Side-chain swaps in a minibinder against a HEPN AbiU2-like protein

A phenylalanine on one of the target's helices was the most distinctive residue of this site, its ring met by side chains from all three helices of the starting binder. The target was a HEPN AbiU2-like domain-containing protein from Alphaproteobacteria, and the binder had 78 residues. All structures and effects on binding here were computed predictions, not measurements.

Target sequence: MHKEKSLKEIHKVSPQERWQLACKKLRGEDSTGAVSSLLQHMREHENTQWVVYTSQLSGQLPRSYAAHAFSQLQNTLLEYEIVRLCTFWDPIDLDSQSIPTIVALADCQGVSNCVYEDHFSHYASFDLSLAKNWSAKARRQLRTGIRGAYSIEESDILKSVKNFRDKLAHQLEQTREEKRGAVPLPRYGDEKKLLRKTITVVNNLYLSLNATGFDWQGAKEINRRNAKAFWKGVTIQVKQ

Starting binder: SLEKLINDLEKMSPEELKEWVIKNFRLAEYPNDDGEEVVYGQQDPFFKFLVKFLEERGKKELAKKSKRILKKLKKIFR

Predicted structure:
Amino acid sequence: MHKEKSLKEIHKVSPQERWQLACKKLRGEDSTGAVSSLLQHMREHENTQWVVYTSQLSGQLPRSYAAHAFSQLQNTLLEYEIVRLCTFWDPIDLDSQSIPTIVALADCQGVSNCVYEDHFSHYASFDLSLAKNWSAKARRQLRTGIRGAYSIEESDILKSVKNFRDKLAHQLEQTREEKRGAVPLPRYGDEKKLLRKTITVVNNLYLSLNATGFDWQGAKEINRRNAKAFWKGVTIQVKQ
Amino acid sequence: SLEKLINDLEKMSPEELKEWVIKNFRLAEYPNDDGEEVVYGQQDPFFKFLVKFLEERGKKELAKKSKRILKKLKKIFR
Repeated sequence: MHKEKSLKEIHKVSPQERWQLACKKLRGEDSTGAVSSLLQHMREHENTQWVVYTSQLSGQLPRSYAAHAFSQLQNTLLEYEIVRLCTFWDPIDLDSQSIPTIVALADCQGVSNCVYEDHFSHYASFDLSLAKNWSAKARRQLRTGIRGAYSIEESDILKSVKNFRDKLAHQLEQTREEKRGAVPLPRYGDEKKLLRKTITVVNNLYLSLNATGFDWQGAKEINRRNAKAFWKGVTIQVKQ
Repeated sequence: SLEKLINDLEKMSPEELKEWVIKNFRLAEYPNDDGEEVVYGQQDPFFKFLVKFLEERGKKELAKKSKRILKKLKKIFR
């Protein structure tokens, strides 16, 4: 229902308005857009790596009431990681900054032309030949981002991660009969694959639609360094 | 002309060159992950265009000046 209503609204506005709205959803004012949300997820992902996926902290805990509390922390971090990651792939809704929403705005020839003209108008004052080549490149990057998003939307990886999210959400409310459903469980690593694919799509969209770039690899390295600086030295002492 | 542009850019101080790039491209300061204002330049397509332009059009008699400009730009912008 939200998808159909949002698609009707999208089709009522000009390609230039669609382009501008897609740019805003990627990089909103006050750091509220998809790019900022993804960068925050990448920072928090490093904590999940140390607390959940490695044994350095859990291996320090003897069998105890404290180990049970730590297990609950691990479950909380994992659940939140999965929920955050899935929100990037929420269905089309003009009130959201999901990738499907951004792509629904951007996937028309008119927006592709806006991207070309935006890049061209800035480059052409320097060199007309280079301006044509680089503006065509920006248009190809947009197409790559859009096609990449559609591929992820239909992928087994996204389905696996969303099913795992739904299973986690139902654990407290599930009856034993509901647990017998044929819902595939995600494998470890599917959320990491989805994150990498999400970054690739957002990068291609950002470079093209917004004509703006970000050092995603550099941010990843900084986040890893910061998390290591804290977690590597943590020792846990349980009385009793 | 290309020669005049490269000569003008080469003569600029780092502060002047920063301002010129920001004014002539849509580069702006953005808060980083820690809230500090940083110009994200080197991954920006307009910055990469400027680098390519100087490399291809600054060849031959202007190559040394173009390389000095590029070296300054890479120190100024992340």

That ring, the target's Phe126, was contacted by the binder's Leu5, Trp20, Phe25, Phe49 and Phe53. The binder's third helix lay along a patch including the target's Tyr123, Leu130 and Trp134, while its strands reached the target's Arg27 and Phe214. Each design made one swap in the reference, meaning the best binder up to that point.

1. Of the starting binder and the Glu29Lys variant, on the first strand, the variant was predicted to bind far better. Neither side chain held a steady contact with the target. The binder's Asp33 gained a salt bridge to the target's Arg225, and its Tyr30 left the target's Arg27. Reversing the charge may have acted indirectly, but the contacts did not explain so large a gain. Lys29 was carried forward.

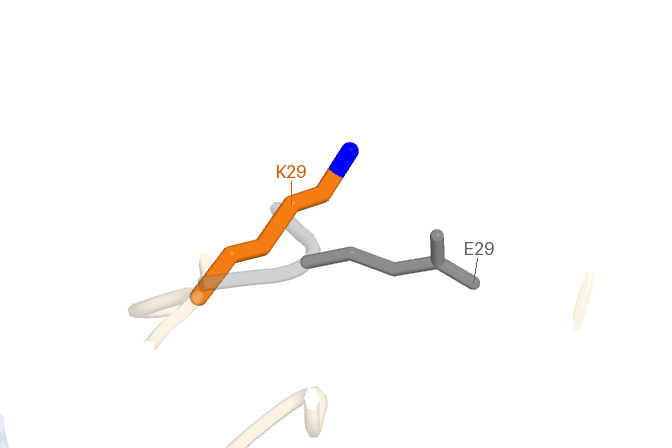
Glu29Lys, with the old binder laid onto the new pose, the old side chain gray and the new one orange; target residues, blue in these close-ups, are too distant to be drawn. The close-ups each come from a single predicted structure, whose polar contacts are dashed; only those that persist from model to model count as bonds in the text.

2. The predicted outcome of Tyr40Phe, on the second strand, was a loss of binding. Both rings rested against the target's Phe214 and Asp215. The binder's Tyr30 picked up the target's Tyr206, but its Asp33 lost the bridge to the target's Arg225. The hydroxyl may have helped position this region, though it had no evident hydrogen-bond partner on the target.

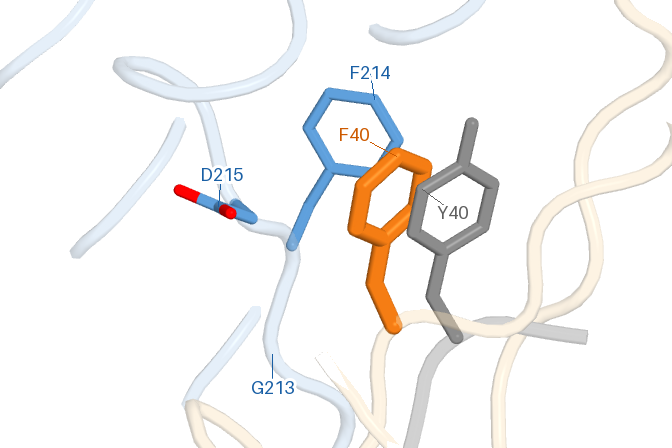
Tyr40Phe beside the target's Gly213, Phe214 and Asp215.

3. Set against the reference, the loop swap Asp33His came out worse in the prediction. The aspartate had formed a salt bridge with the target's Arg225 and a hydrogen bond with its Asn226, whereas histidine only leaned on its Ile222. A largely neutral ring was presumably a poor substitute for a carboxylate beside arginine.

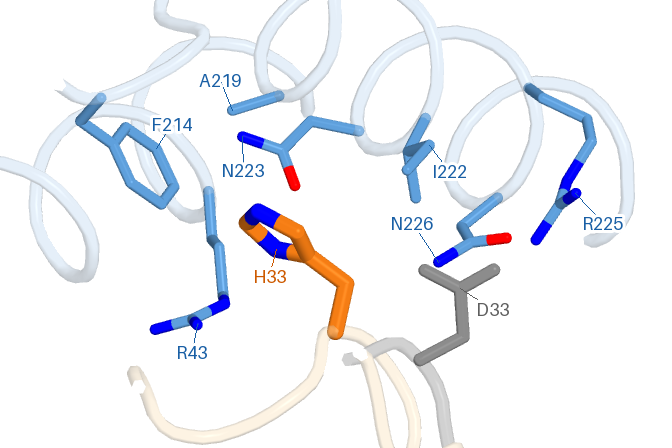
Asp33His with the target's Arg43, Ile222, Arg225 and Asn226.

4. The affinity of the Phe53Tyr variant, altered in the third helix, was estimated to be lower than that of the reference. Tyrosine kept the contacts with the target's Phe126, Asp127 and Leu130 and added a hydrogen bond to the backbone of that Phe126. Perhaps the bond did not repay the cost of taking the hydroxyl out of water.

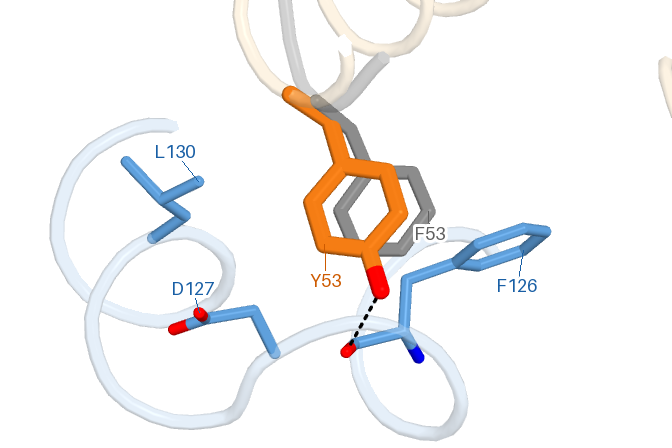
Phe53Tyr against the target's Phe126, Asp127 and Leu130.

5. Asp33Glu rendered the binder less potent in the model. Glutamate still touched the target's Arg225, but without the salt bridge, and the hydrogen bond to its Asn226 was gone. Since the charge was unchanged, the extra methylene had probably carried the carboxylate out of position.

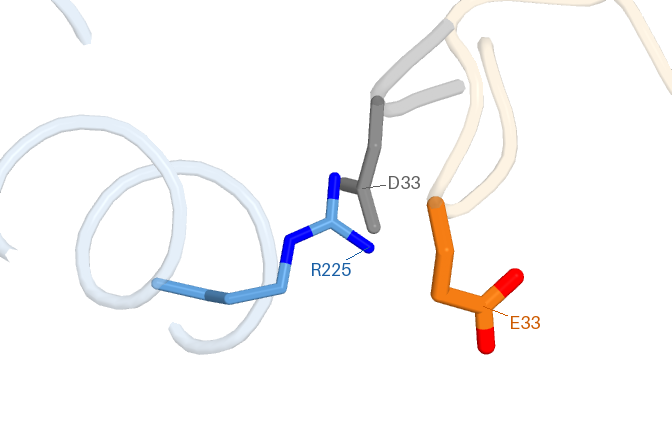
Asp33Glu near the target's Arg225, with the old binder laid onto the new pose.

6. Phe46Arg, in the third helix, yielded a binder expected to grip far less firmly. Phenylalanine had nestled among the target's His119, His122, Tyr123 and Ala211. Arginine kept the last three and hydrogen-bonded to the alanine's backbone, but the binder's Arg26 lost its links to the target's Asp118 and Asn210. A charged group likely suited this ring-lined recess poorly, and it may have disturbed the binder's other arginine.

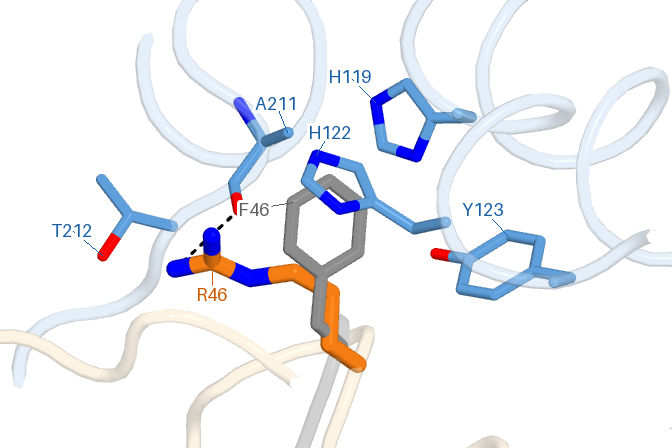
Phe46Arg among the target's His119, His122, Tyr123, Ala211 and Thr212.

7. Between the reference and Phe49Tyr, also in the third helix, the prediction favored the reference by far. Phenylalanine had sat against the target's Tyr123, Phe126, Leu130 and Trp134, while the variant could not be placed reliably at all. That left no new contacts to interpret, though a hydroxyl could plausibly be hard to accommodate in such nonpolar surroundings.

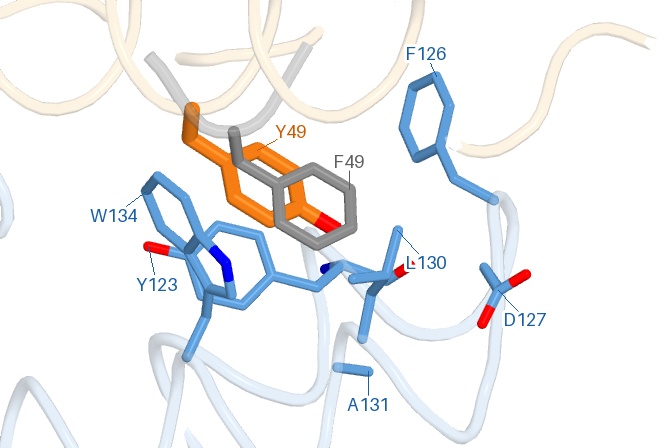
Phe49Tyr, laid onto the earlier design's pose, with the target's Tyr123, Phe126, Leu130 and Trp134.

8. The computed result of Leu50Phe, one residue along, was a large loss of binding. Leucine had only grazed the target's Phe126. The new ring made fuller contact with it, but the binder's Phe53 came away from the target's Leu130. The added bulk may have crowded an already well-fitted helix.

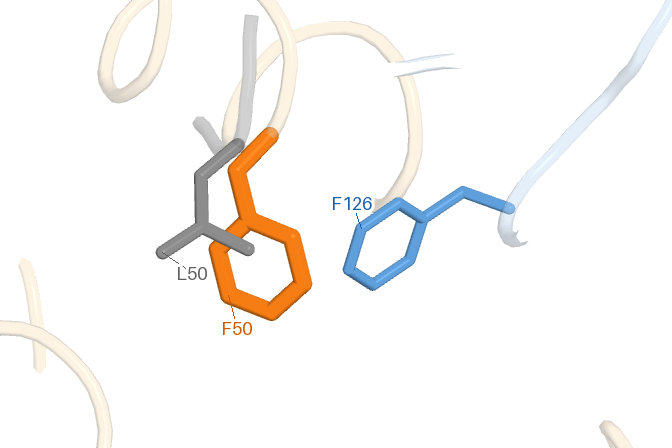
Leu50Phe beside the target's Phe126.

9. Tyr30Val, on the first strand, was predicted to be far worse than the reference. Tyrosine had spanned the target's Leu39 and Phe214, while valine reached only the latter, and the binder's Asp33 lost its hydrogen bond to the target's Asn226. The branched side chain was probably too short for this spot.

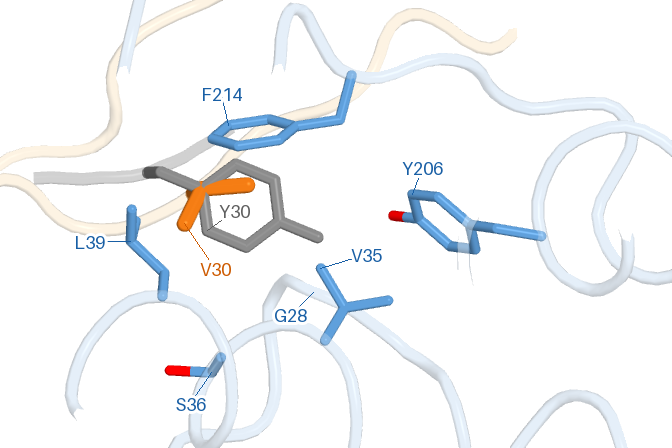
Tyr30Val with the target's Leu39, Tyr206 and Phe214.

10. The Tyr30Glu variant's affinity was estimated to be far higher than that of the reference. Glutamate kept both of tyrosine's contacts, the target's Leu39 and Phe214, and added a salt bridge to its Arg27, apparently supplying the reach valine lacked along with a complementary charge. The pose also shifted. The binder's Leu2 now met the target's Asp127 and Leu130, and its Asn24 met the target's Phe126. Its Phe46 moved into the patch that Phe49 had occupied, and its Asp33 lost the target's Arg225 but paired with Arg43. The gain may therefore have reflected the whole rearrangement. This design, with Lys29 and Glu30, became the reference.

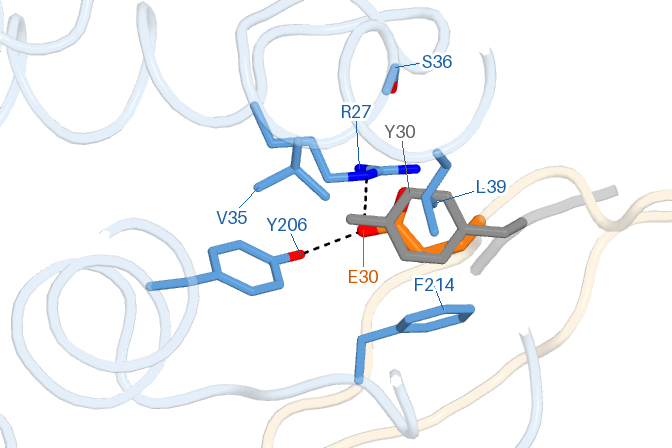
Tyr30Glu with the target's Arg27, Leu39 and Phe214.

11. Leu5Met, in the first helix, made the binder much less potent by the model's estimate. Both side chains touched the target's Phe126, but the pose shifted. The binder's Leu2 and Asn24 lost their recent contacts, and its Pro45 settled on the target's Leu207, Ala211 and Thr212, as at the start. Flexible methionine may have braced the newer arrangement less well.

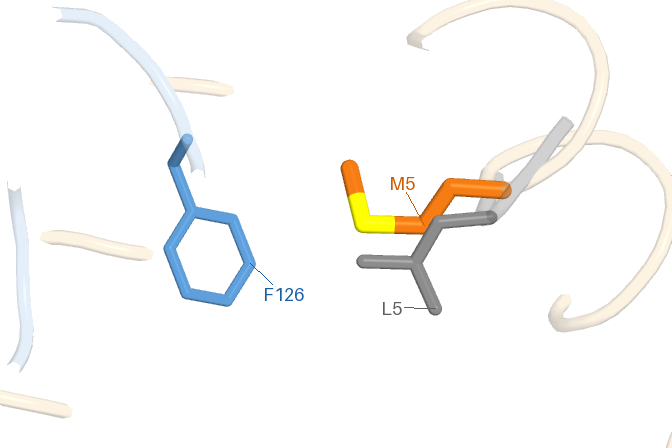
Leu5Met at the target's Phe126, with the old binder laid onto the new pose.

12. Phe46Tyr gave a binder predicted to hold the target far less firmly. In the reference, this ring lay among the target's Tyr123, Phe126, Leu130 and Trp134. With tyrosine the pose shifted, returning the ring to its earlier recess, where it hydrogen-bonded to the target's Asp118 and His122, and the binder's Leu2 and Asn24 contacts vanished. Like arginine, tyrosine found polar partners yet lost overall, suggesting that this position needed a nonpolar side chain.

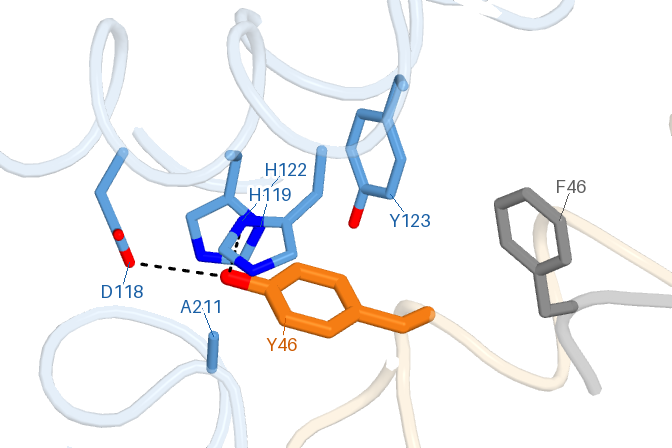
Phe46Tyr near the target's Asp118, His119, His122, Tyr123 and Ala211, with the old binder laid onto the new pose.

13. Of the current reference and its Phe49Tyr variant, the reference was much the better predicted binder. The phenylalanine now lay against the target's Leu130, Asn133, Trp134 and Lys137, and tyrosine again gave no trustworthy placement. The hydroxyl seemed unwelcome in either setting, although the contacts could not show why.

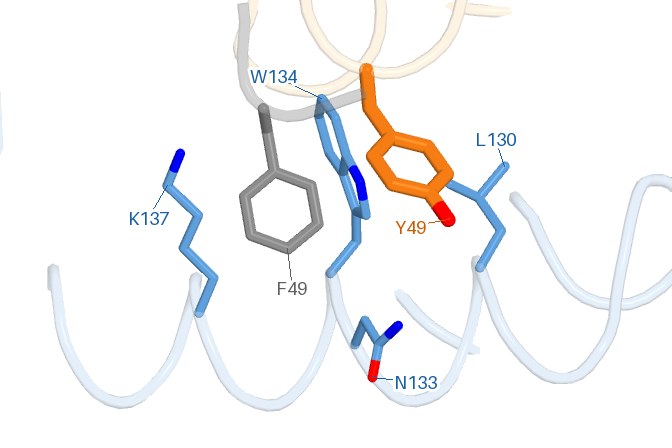
Phe49Tyr with the target's Leu130, Asn133, Trp134 and Lys137.

14. The modelled outcome of Gly41Tyr, in the loop after the second strand, was a large drop in binding. Glycine had brushed the target's Thr212, Gly213 and Phe214, and tyrosine found no lasting partner. The binder's Pro31 and Asp33 lost contacts with the target's Arg43, and its Gln42 lost a hydrogen bond to the backbone of the target's Thr212. The loop probably depended on glycine's small size or backbone freedom.

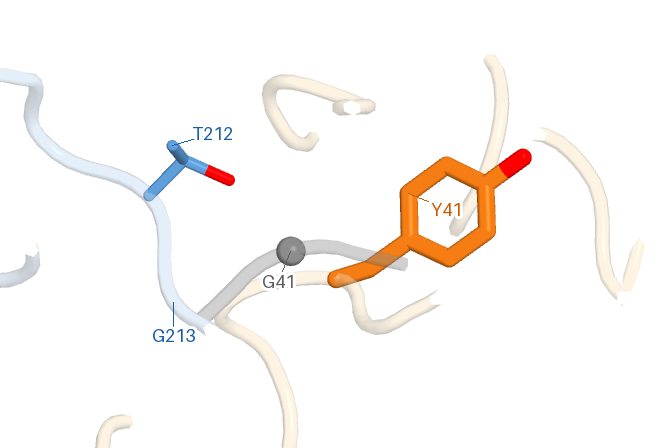
Gly41Tyr beside the target's Thr212 and Gly213.

15. Leu5Tyr came out about equivalent to the reference in predicted binding. Tyrosine lay against the target's Phe126, as leucine had, with no other change of note. Methionine's poor showing was thus unlikely to be a matter of size alone. Leucine was retained.

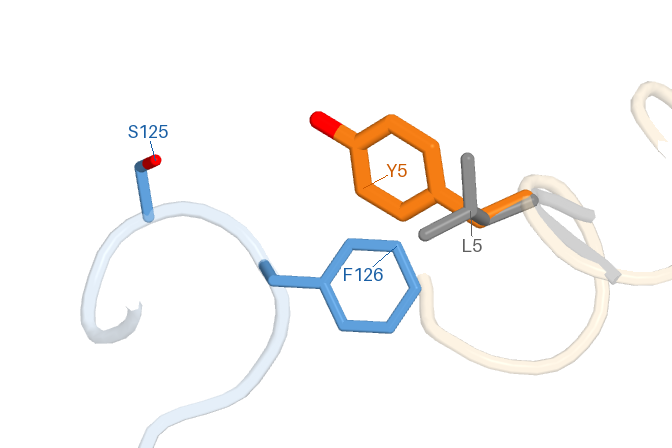
Leu5Tyr with the target's Ser125 and Phe126.

16. With Asp33Glu made in the current reference, affinity was estimated to be far lower. Aspartate had bridged to the target's Arg43 and hydrogen-bonded to its Asn226, while glutamate went instead to the target's Ile222 and formed a salt bridge with its Arg225. The pose shifted, and the binder's Leu2 and Asn24 contacts were lost. Again the longer acid seemed unable to reproduce aspartate's geometry.

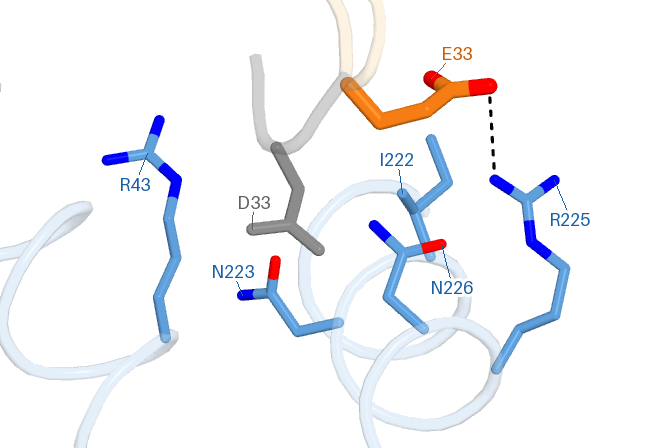
Asp33Glu among the target's Arg43, Ile222, Arg225 and Asn226.

The best design overall was the tenth, carrying Glu29Lys and Tyr30Glu. It was predicted to bind far better than the start, with a confidently modelled interface.

Final binder: SLEKLINDLEKMSPEELKEWVIKNFRLAKEPNDDGEEVVYGQQDPFFKFLVKFLEERGKKELAKKSKRILKKLKKIFR

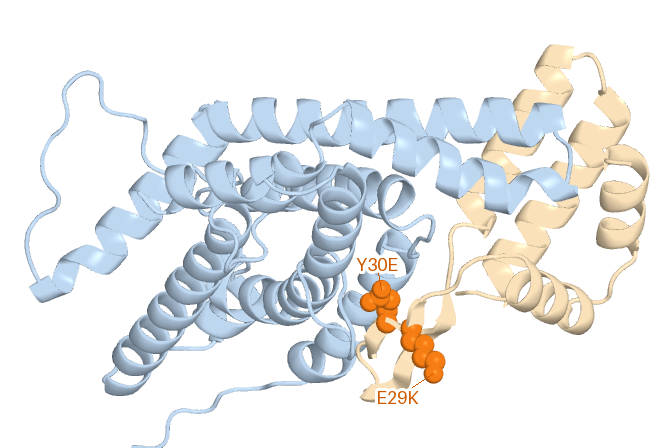
The final complex, with the target pale blue, the binder pale orange and the side chains that differ from the start as orange spheres.

For this target, the predictions favored phenylalanines at binder positions 46, 49 and 53, covering the target surface around Phe126, Leu130 and Trp134, with leucine at 50 and leucine or tyrosine at 5. At the polar end, they favored glutamate at binder position 30, reaching the target's Leu39 and Arg27, and a short aspartate at 33, beside the target's Arg43 and Asn226. The binder also fared better with lysine at 29, tyrosine at 40 and glycine at 41. The predictions argued against hydroxyls on the three phenylalanines, arginine at 46, added bulk at 41 or 50, methionine at 5, valine at 30, and histidine or glutamate at 33, even where such a swap brought a new hydrogen bond or salt bridge.